Designing a minibinder against an SCP2 domain-containing protein from Actinomycetes

Target sequence: MPDRERLSRSSFRRIQPISQPRPLTLLPQRIWSADNWDRLQAGYRAGDMEEKWNVFAEDNVVFMHRSWTGLGMYEVTFNPADGDGCRITQAVVEGDAERNRPEDDEFDCVMLELVLSAIVLGEPAQQARERLVALRRRTADGANLPAGALLHSVVGLRSDP

Starting binder: MDKKLLRKLVKEEFLKRYEKAKKNGKKVNPADFEEVIDTLFIYVELHAPPSQRKEAFKQIVKLAKEIFDELAQ

The predicted pose of the binder on its target:
């Protein structure tokens, strides 16, 4: 691991696990390459105060925590897929409404894919971005908001470089 | 963006949630805290030029943490 800093649970001091795990019935169908998996295992530390996500892995599970509160939001299990890649086979989300505002499984599915691809891997993730915006514009609160504002406020993807 | 204005806006959003929680015999919770920040991030995206947004976002989070800590006592 010469170029890669690997974060672990012990890299974060004020974190708490999911208190009420709720299994997702919809999962991203992406096959993640071996290189993708290596980078997901390295994790992600929020670089600025306004970033929402700290991410680390243990064995084949990726843990996604809010940077501001330390609270676990998602736990995502990966298993081998065709070739050298892997796929998501199980995920849970925090079901306690005092820790996480409830959303439907379609929203959580897109959120998982978008955070892992755009935040952790640094990919453009155009299709996932467009899907999240479409989901949020179906609500009265989101109908008239710019895509950048929705992506930033909901996911933590800034609208400006 | 004016730091005095941001403090006022953060405080106003928290007070709304504080009063609602108080009426139900509850305290402001972590989901409320994040909703305040998200609401004000939208405000900044709508009203601040791009060059000022990053600093405004950081100030909102800092102010929100300070106020949330006070209200959790």
């Amino acid at each position: 691991m010469p170029d890669r800093e690997r974060l672990s649970r012990s890299s974060f001091r004020r974190i708490q696990p999911i208190s009420q795990p709720r299994p997702l019935t919809l999962l991203p169908q992406r096959i993640w390459s071996a290189d993708n998996w290596d980078r997901l295992q390295a994790g992600y530390r929020a670089g600025d105060m306004e970033e929402k996500w700290n991410v680390f892995a243990e064995d084949n599970v990726v843990f996604m925590h809010r940077s501001w509160t330390g609270l676990g939001m998602y736990e995502v299990t990966f298993n081998p897929a065709d070739g050298d890649g892997c796929r998501i086979t199980q995920a849970v989300v925090e079901g306690d409404a005092e820790r996480n505002r409830p959303e439907d499984d379609e929203f959580d599915c897109v959120m998982l894919e978008l955070v892992l691809s755009a935040i952790v891997l640094g990919e453009p993730a155009q299709q996932a971005r467009e899907r999240l915006v479409a989901l949020r514009r179906r609500t009265a609160d989101g109908a008239n908001l710019p895509a950048g504002a929705l992506l930033h406020s909901v996911v933590g993807l800034r609208s400006d470089p | 963006m004016d730091k005095k204005l941001l403090r006022k806006l953060v405080k106003e959003e928290f007070l709304k949630r504080y009063e609602k929680a108080k009426k139900n015999g509850k305290k402001v919770n972590p989901a409320d805290f994040e909703e305040v920040i998200d609401t004000l991030f939208i405000y900044v995206e709508l009203h601040a030029p791009p060059s000022q947004r990053k600093e405004a976002f950081k100030q909102i989070v800092k102010l929100a943490k300070e106020i949330f800590d006070e209200l959790a006592q």

All structures and changes in binding described here come from a prediction model and its scoring of the interface, and none is a laboratory measurement.

1. The first variant makes the swaps P50L + R53D in the binder's third helix, where Pro50 and Arg53 only graze the target's Asp160. The predicted effect is strongly negative, and the model finds no reliable placement for the binder. Such faint contacts explain little, though an acid near Asp160 could be repelled.

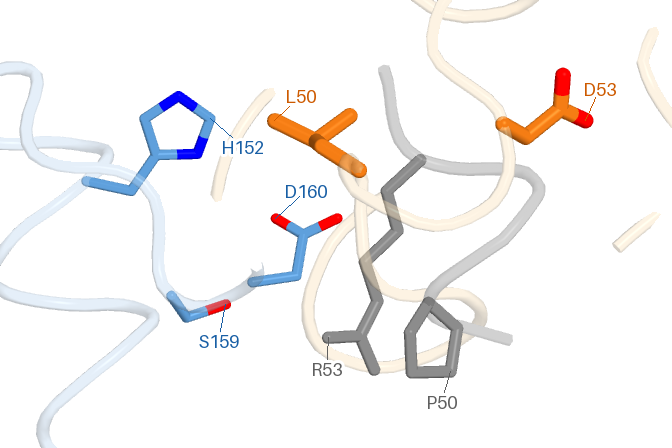
P50L + R53D laid onto the earlier pose near target His152, Ser159 and Asp160, with old side chains gray, new ones orange and target residues blue. Only one of the repeated predictions is pictured each time, with dashes for its possible hydrogen bonds; the discussion ignores those that don't recur across predictions.

2. E34D + F41T alters the second helix. Glu34 lies against target Arg66 and Trp68, forming a salt bridge with the arginine, while Phe41 rests on target Glu50, Trp68 and His152. This variant is inferior by the score. Asp34 keeps the bridge, Thr41 touches target His152 and Ser153, and neither reaches Trp68. The shorter side chains probably cover too little surface.

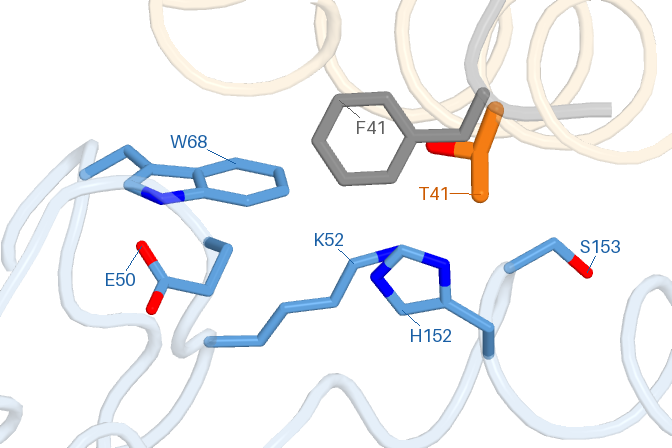
F41T with target Glu50, Trp68, His152 and Ser153.

3. E34L + F41W + E45A revisits those positions and adds Glu45, which touches target Ala149, hydrogen bonds to His152 and sits near the like-charged Asp160. By the score it is far inferior, with no dependable pose. Leucine cannot form the Arg66 bridge, alanine cannot supply the hydrogen bond, and tryptophan may be too bulky; any of these could matter.

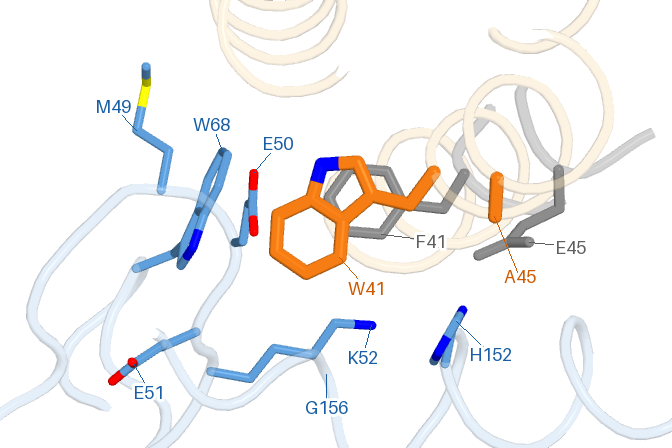
F41W + E45A near target Glu50, Trp68 and His152.

4. In E45R + F57I, the charge beside target His152 is reversed, and Phe57, which leans on target Glu50 and His152 from the third helix, becomes branched and aliphatic. The predicted effect is sharply negative, and the binder's position becomes uncertain. Losing a flat ring beside the histidine is one possible cause.

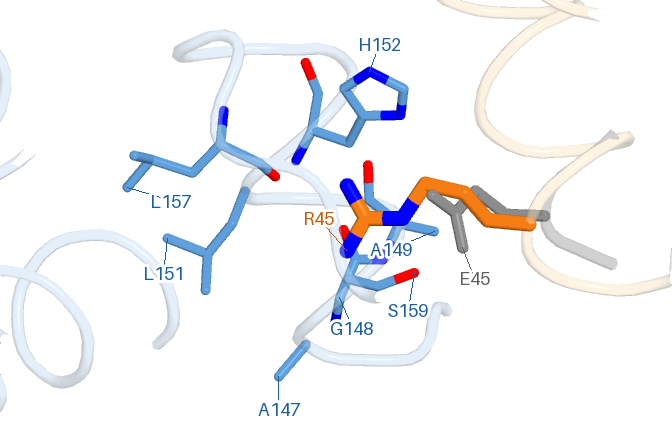
E45R laid onto the earlier pose, near target Ala149, His152 and Leu157.

5. D32E + V61I adds one carbon to each of two side chains. Asp32 has no lasting contact with the target, whereas Val61 nestles against target Met49 and Trp68. The variant is much inferior by the score and lacks a trustworthy pose. Space at position 61 may be tight, but the contacts do not account for so large a drop.

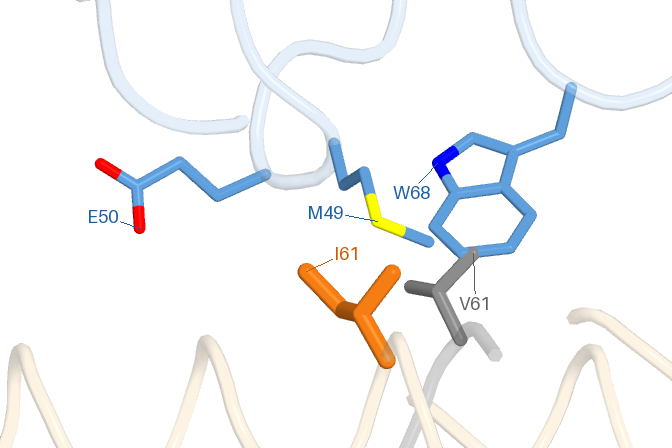
V61I beside target Met49, Glu50 and Trp68.

6. Next comes I37T + E45K. Ile37 rests on target Trp68, and Glu45 hydrogen bonds to target His152. The predicted effect is heavily negative, again without a settled pose. Threonine offers less nonpolar surface to the tryptophan, and lysine cannot accept a hydrogen bond as glutamate can.

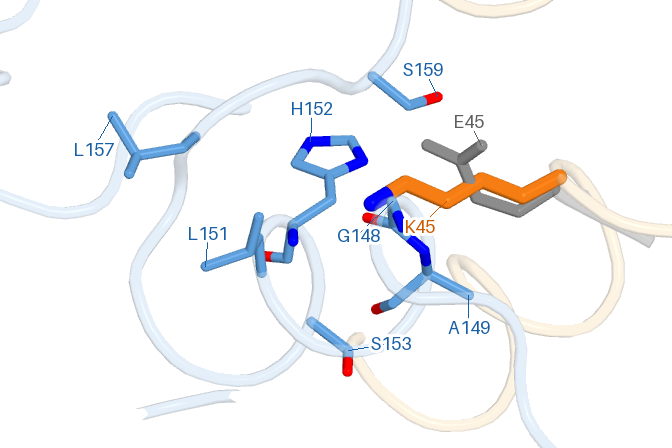
E45K laid onto the earlier pose, near target Gly148, Ala149 and His152.

7. K26N + E35F + E45D changes a loop lysine that brushes target Glu98, the glutamate paired with target Arg101, and the glutamate bonded to target His152. It proves far inferior by the score. Asn26 makes no regular contact, Phe35 lies against Arg101, and Asp45 keeps only target Ala149. Giving up both a salt bridge and a hydrogen bond is a plausible cost.

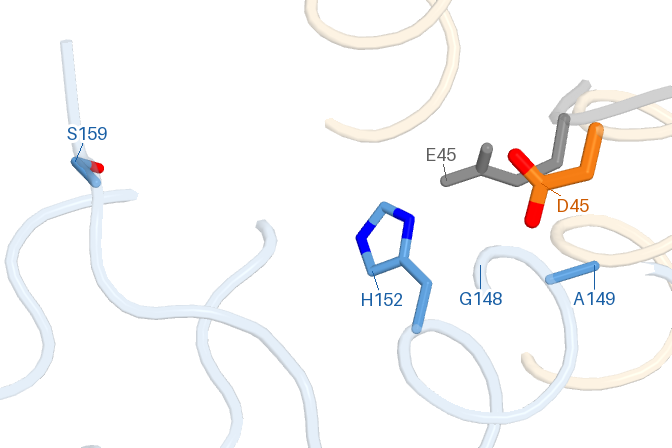
E45D with target Gly148, Ala149 and His152.

8. With N29R + E45A + K62W, Glu45 is replaced together with Asn29, which lies on target Glu98, and Lys62, which just reaches target Met49. The predicted effect is large and negative. Arg29 still touches Glu98 and Trp62 settles on Met49, but Ala45 retains only target Ala149. Elsewhere, binder Ala31 loses its packing on Glu98, and binder Asp38 trades packing on target Ser153 for a backbone hydrogen bond. The added bulk may not compensate for the lost contacts.

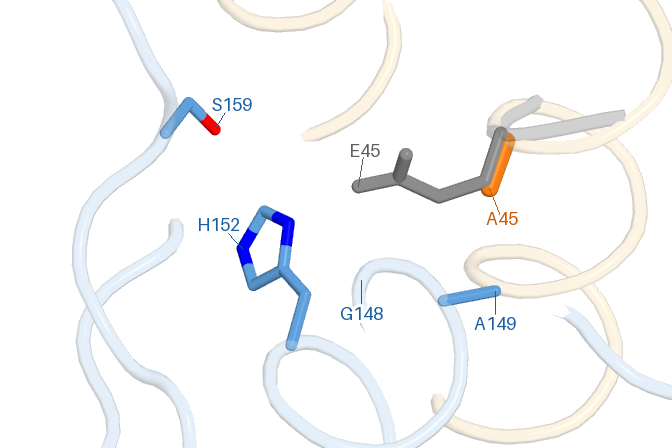
E45A with target Gly148, Ala149 and His152.

9. K23A + E34D + E45Y involves Lys23, which has no stable target contact, Glu34 at target Arg66 and Trp68, and Glu45 at target Ala149 and His152. It is superior by the score and becomes the best design so far, so all three swaps carry forward. Ala23 stays clear of the target, Asp34 keeps its salt bridge, Tyr45 covers target Gly148 and Ala149, and binder Ala31 gains target Asn100. A broad ring may suit the flat surface these small residues leave, and it removes a charge near Asp160, but no swap is isolated here.

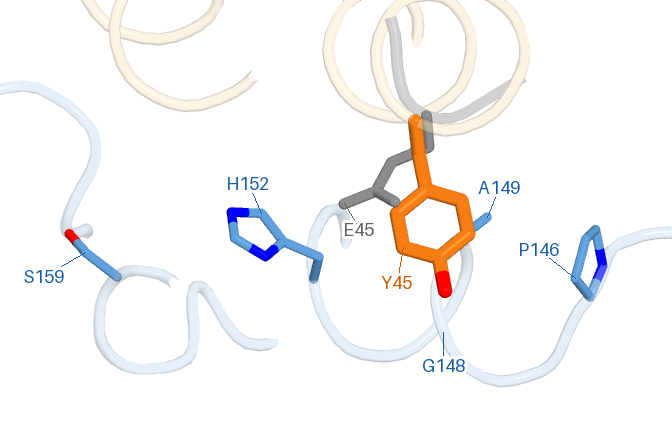
E45Y over target Pro146, Gly148, Ala149 and His152.

10. E35L + F41H targets Glu35, the partner of target Arg101, and Phe41, which now contacts target Glu50, His152 and Ser153. The predicted effect is strongly negative. Leu35 touches the arginine without pairing charges, and His41 contacts only target Trp68. Binder Lys54 gains a bridge to Glu50 and binder Phe57 reaches target Leu157, apparently too little to replace what is lost.

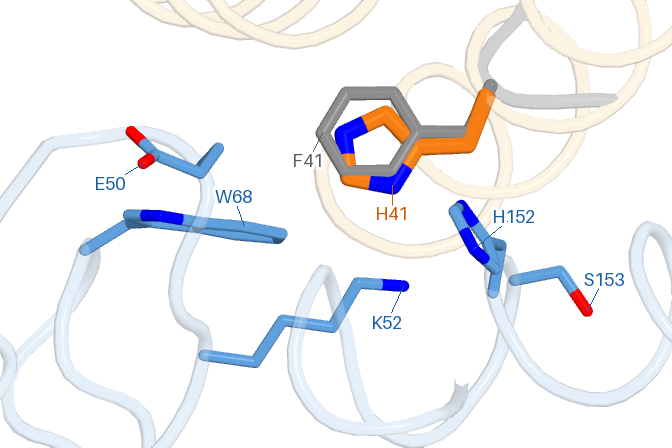
F41H among target Glu50, Trp68, His152 and Ser153.

11. The binder's Ala31 forms a backbone-to-backbone hydrogen bond with target Glu98 and nestles against the target's loop from Glu98 to Asn100. A31L + Y45R + F57L changes it along with the rings at target Gly148 and Ala149, and at Glu50 and His152. The result is far inferior by the score. Leu31 keeps the hydrogen bond but shifts toward Arg101, Arg45 touches only His152, and Leu57 adds target Leu157, while binder Phe41 loses Ser153. Ring shape may matter more than simply making contact.

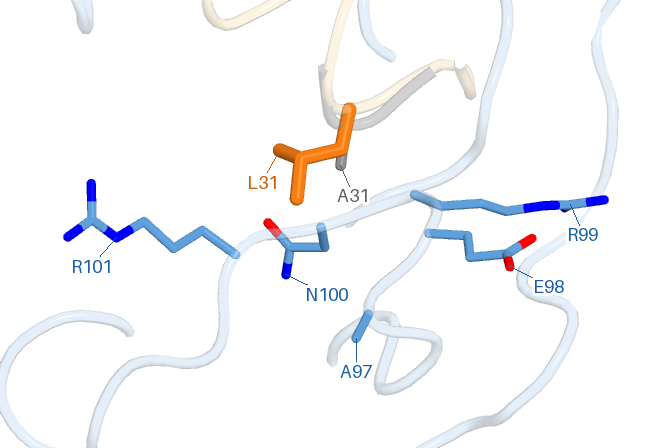
A31L against the target loop from Ala97 to Arg101.

12. D34E + I37V + Y45D restores the longer acid at target Arg66, trims the isoleucine on target Trp68 and replaces the ring over target Gly148 and Ala149. The predicted effect is negative. Glu34 regains Trp68, Val37 still touches it, and Asp45 hydrogen bonds to His152 but leaves Gly148. Binder Ala31 and Phe41 also lose target Asn100 and Ser153, respectively. Reduced packing seems to outweigh the new bond.

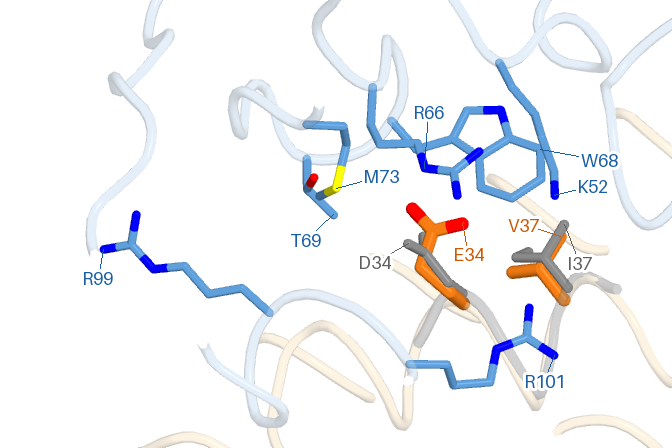
D34E + I37V near target Arg66 and Trp68.

13. E35A + Y45D again replaces the tyrosine on target Gly148 and Ala149, this time with the glutamate that pairs with target Arg101. By the score, the variant is inferior. Ala35 loses touch with the target, and Asp45 again keeps Ala149 and bonds to His152. The missing bridge, the missing ring or both could be responsible.

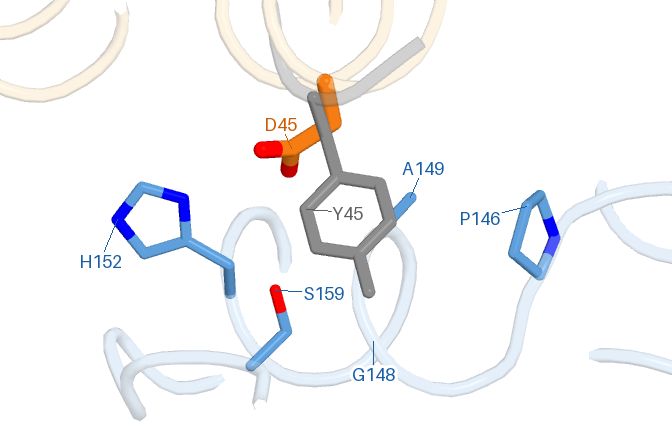
Y45D near target Gly148, Ala149 and His152.

14. L40M + Y45H pairs a swap at Leu40, which has no persistent target contact, with a smaller ring in place of the tyrosine over target Gly148 and Ala149. The predicted effect is about neutral, and the best design so far is kept. Met40 stays off the target, His45 touches Ala149 and both packs against and hydrogen bonds to target His152, and binder Leu46 gains target Leu145. This suggests that another polar ring can serve at position 45.

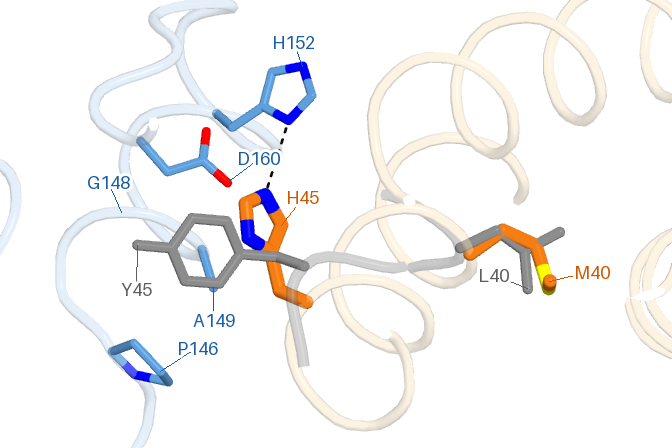
Y45H + L40M with target Gly148, Ala149 and His152.

15. In R53N + V61W, the outgoing arginine skims target Asp160 and the valine sits against target Met49 and Trp68. This variant is much inferior by the score. Asn53 has no steady partner, Trp61 touches the same pair as valine, and binder Phe41 trades target Ser153 for Lys52. That shift hints that the large ring nudges the binder out of position.

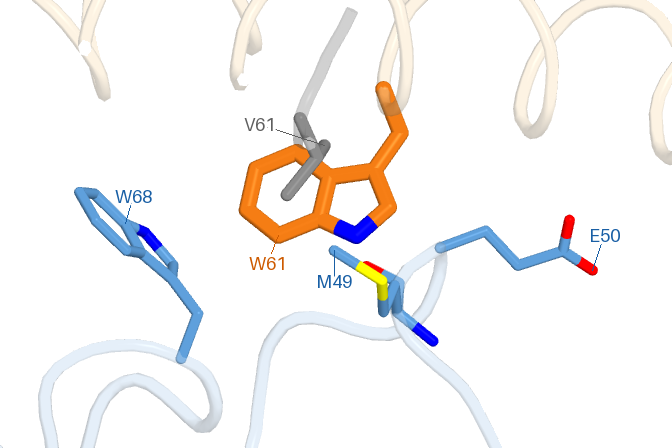
V61W beside target Met49, Glu50 and Trp68.

16. F57Y + K62L adds a hydroxyl to the ring on target Glu50 and His152, and replaces the lysine at the edge of target Met49. The predicted effect is positive, and both swaps enter the best design so far. Tyr57 keeps its partners, adds target Leu157 and hydrogen bonds to His152, while Leu62 packs against Met49. Binder Ile42 and Lys54 gain target Ala149 and Leu157, respectively, though Phe41 loses Ser153. The new bond and the nonpolar pairing are both plausible contributors.

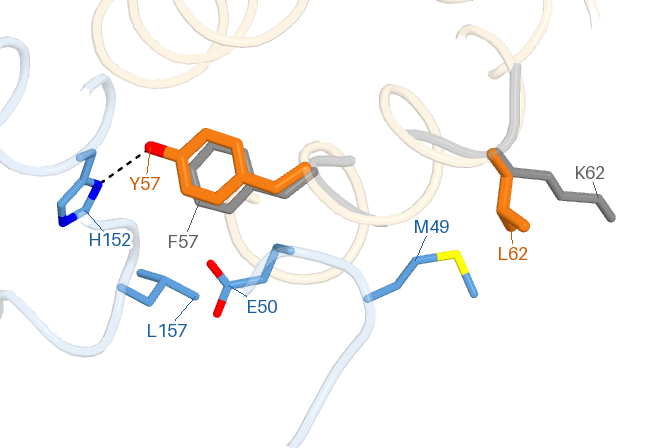
F57Y + K62L with target Met49, Glu50, His152 and Leu157.

17. F33D + E35L + L62V changes the ring on target Trp68 and Thr69, the acid paired with target Arg101, and the leucine on target Met49. It is far inferior by the score, and the model cannot place it with confidence. A charge facing tryptophan, a lost salt bridge and a shorter reach toward methionine could each contribute.

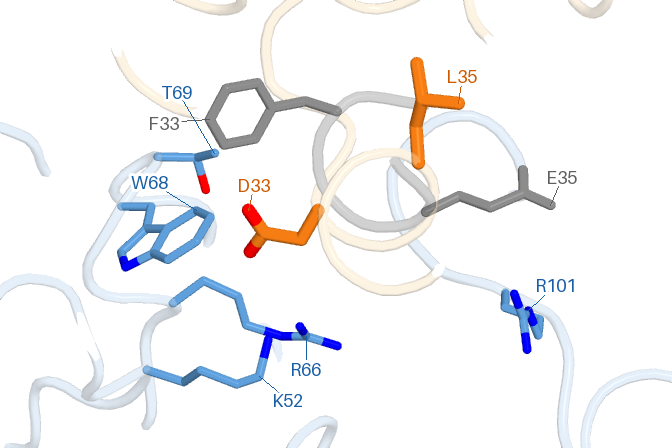
F33D + E35L near target Trp68, Thr69 and Arg101.

18. I37Y + L46Y + V61M enlarges or lengthens three nonpolar residues: Ile37 on target Trp68, Leu46 on target Pro146, and Val61 on target Met49 and Trp68. The predicted effect is strongly negative, with no reliable pose. Crowding around Trp68 is a reasonable guess.

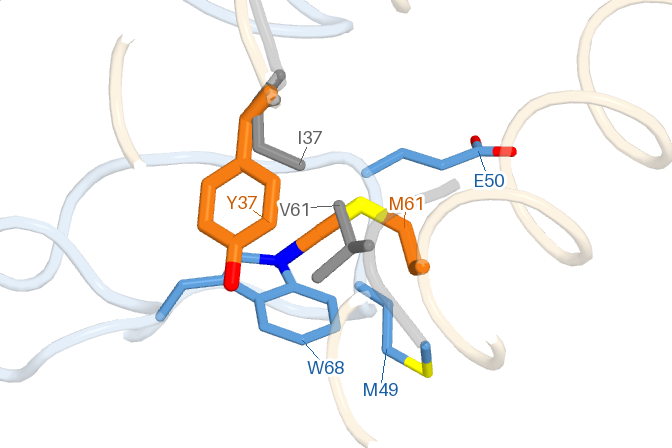
V61M + I37Y near target Met49, Glu50 and Trp68.

The best design overall is variant 16, which carries K23A + E34D + E45Y + F57Y + K62L. It is far superior to the start by the score, and its interface is predicted with confidence.

Final binder: MDKKLLRKLVKEEFLKRYEKAKANGKKVNPADFDEVIDTLFIYVYLHAPPSQRKEAYKQIVLLAKEIFDELAQ

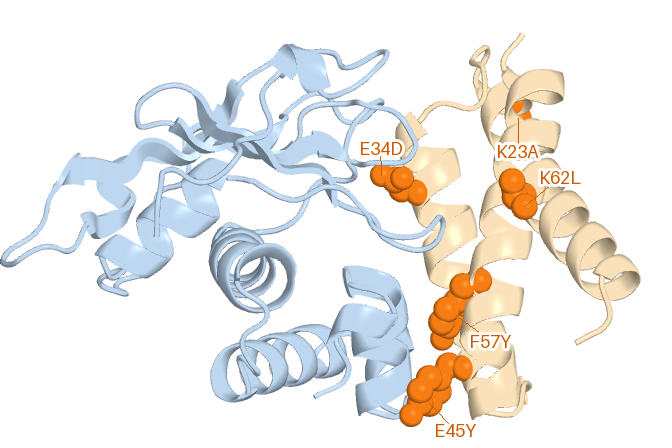
The whole final complex, with the target pale blue, the binder pale orange and side chains that differ from the start as orange spheres.

Since every variant combines swaps, the preferences at single positions are inferences. The predictions favor a close nonpolar fit around target Trp68 and Met49, supplied by binder Phe33, Ile37, Val61 and Leu62. Around target His152 they favor rings: phenylalanine at 41, tyrosine at 57, and tyrosine or perhaps histidine at 45, which also meets target Ala149. Binder Ile42 and Leu46 extend this packing to target Leu145 and Pro146.

The favored design also matches the target's charges. Binder Asp34, Glu35 and Asp38 pair with target Arg66, Arg101 and Lys52, while binder Lys54 and Lys58 pair with target Asp48. The small binder Ala31 sits against the target's loop, backbone bonded to Glu98.

The predictions argue against removing the acid at 35, resizing the side chains at 37, 41 or 61, replacing the ring at 57 with an aliphatic group, or putting alanine, aspartate or a positive charge at 45.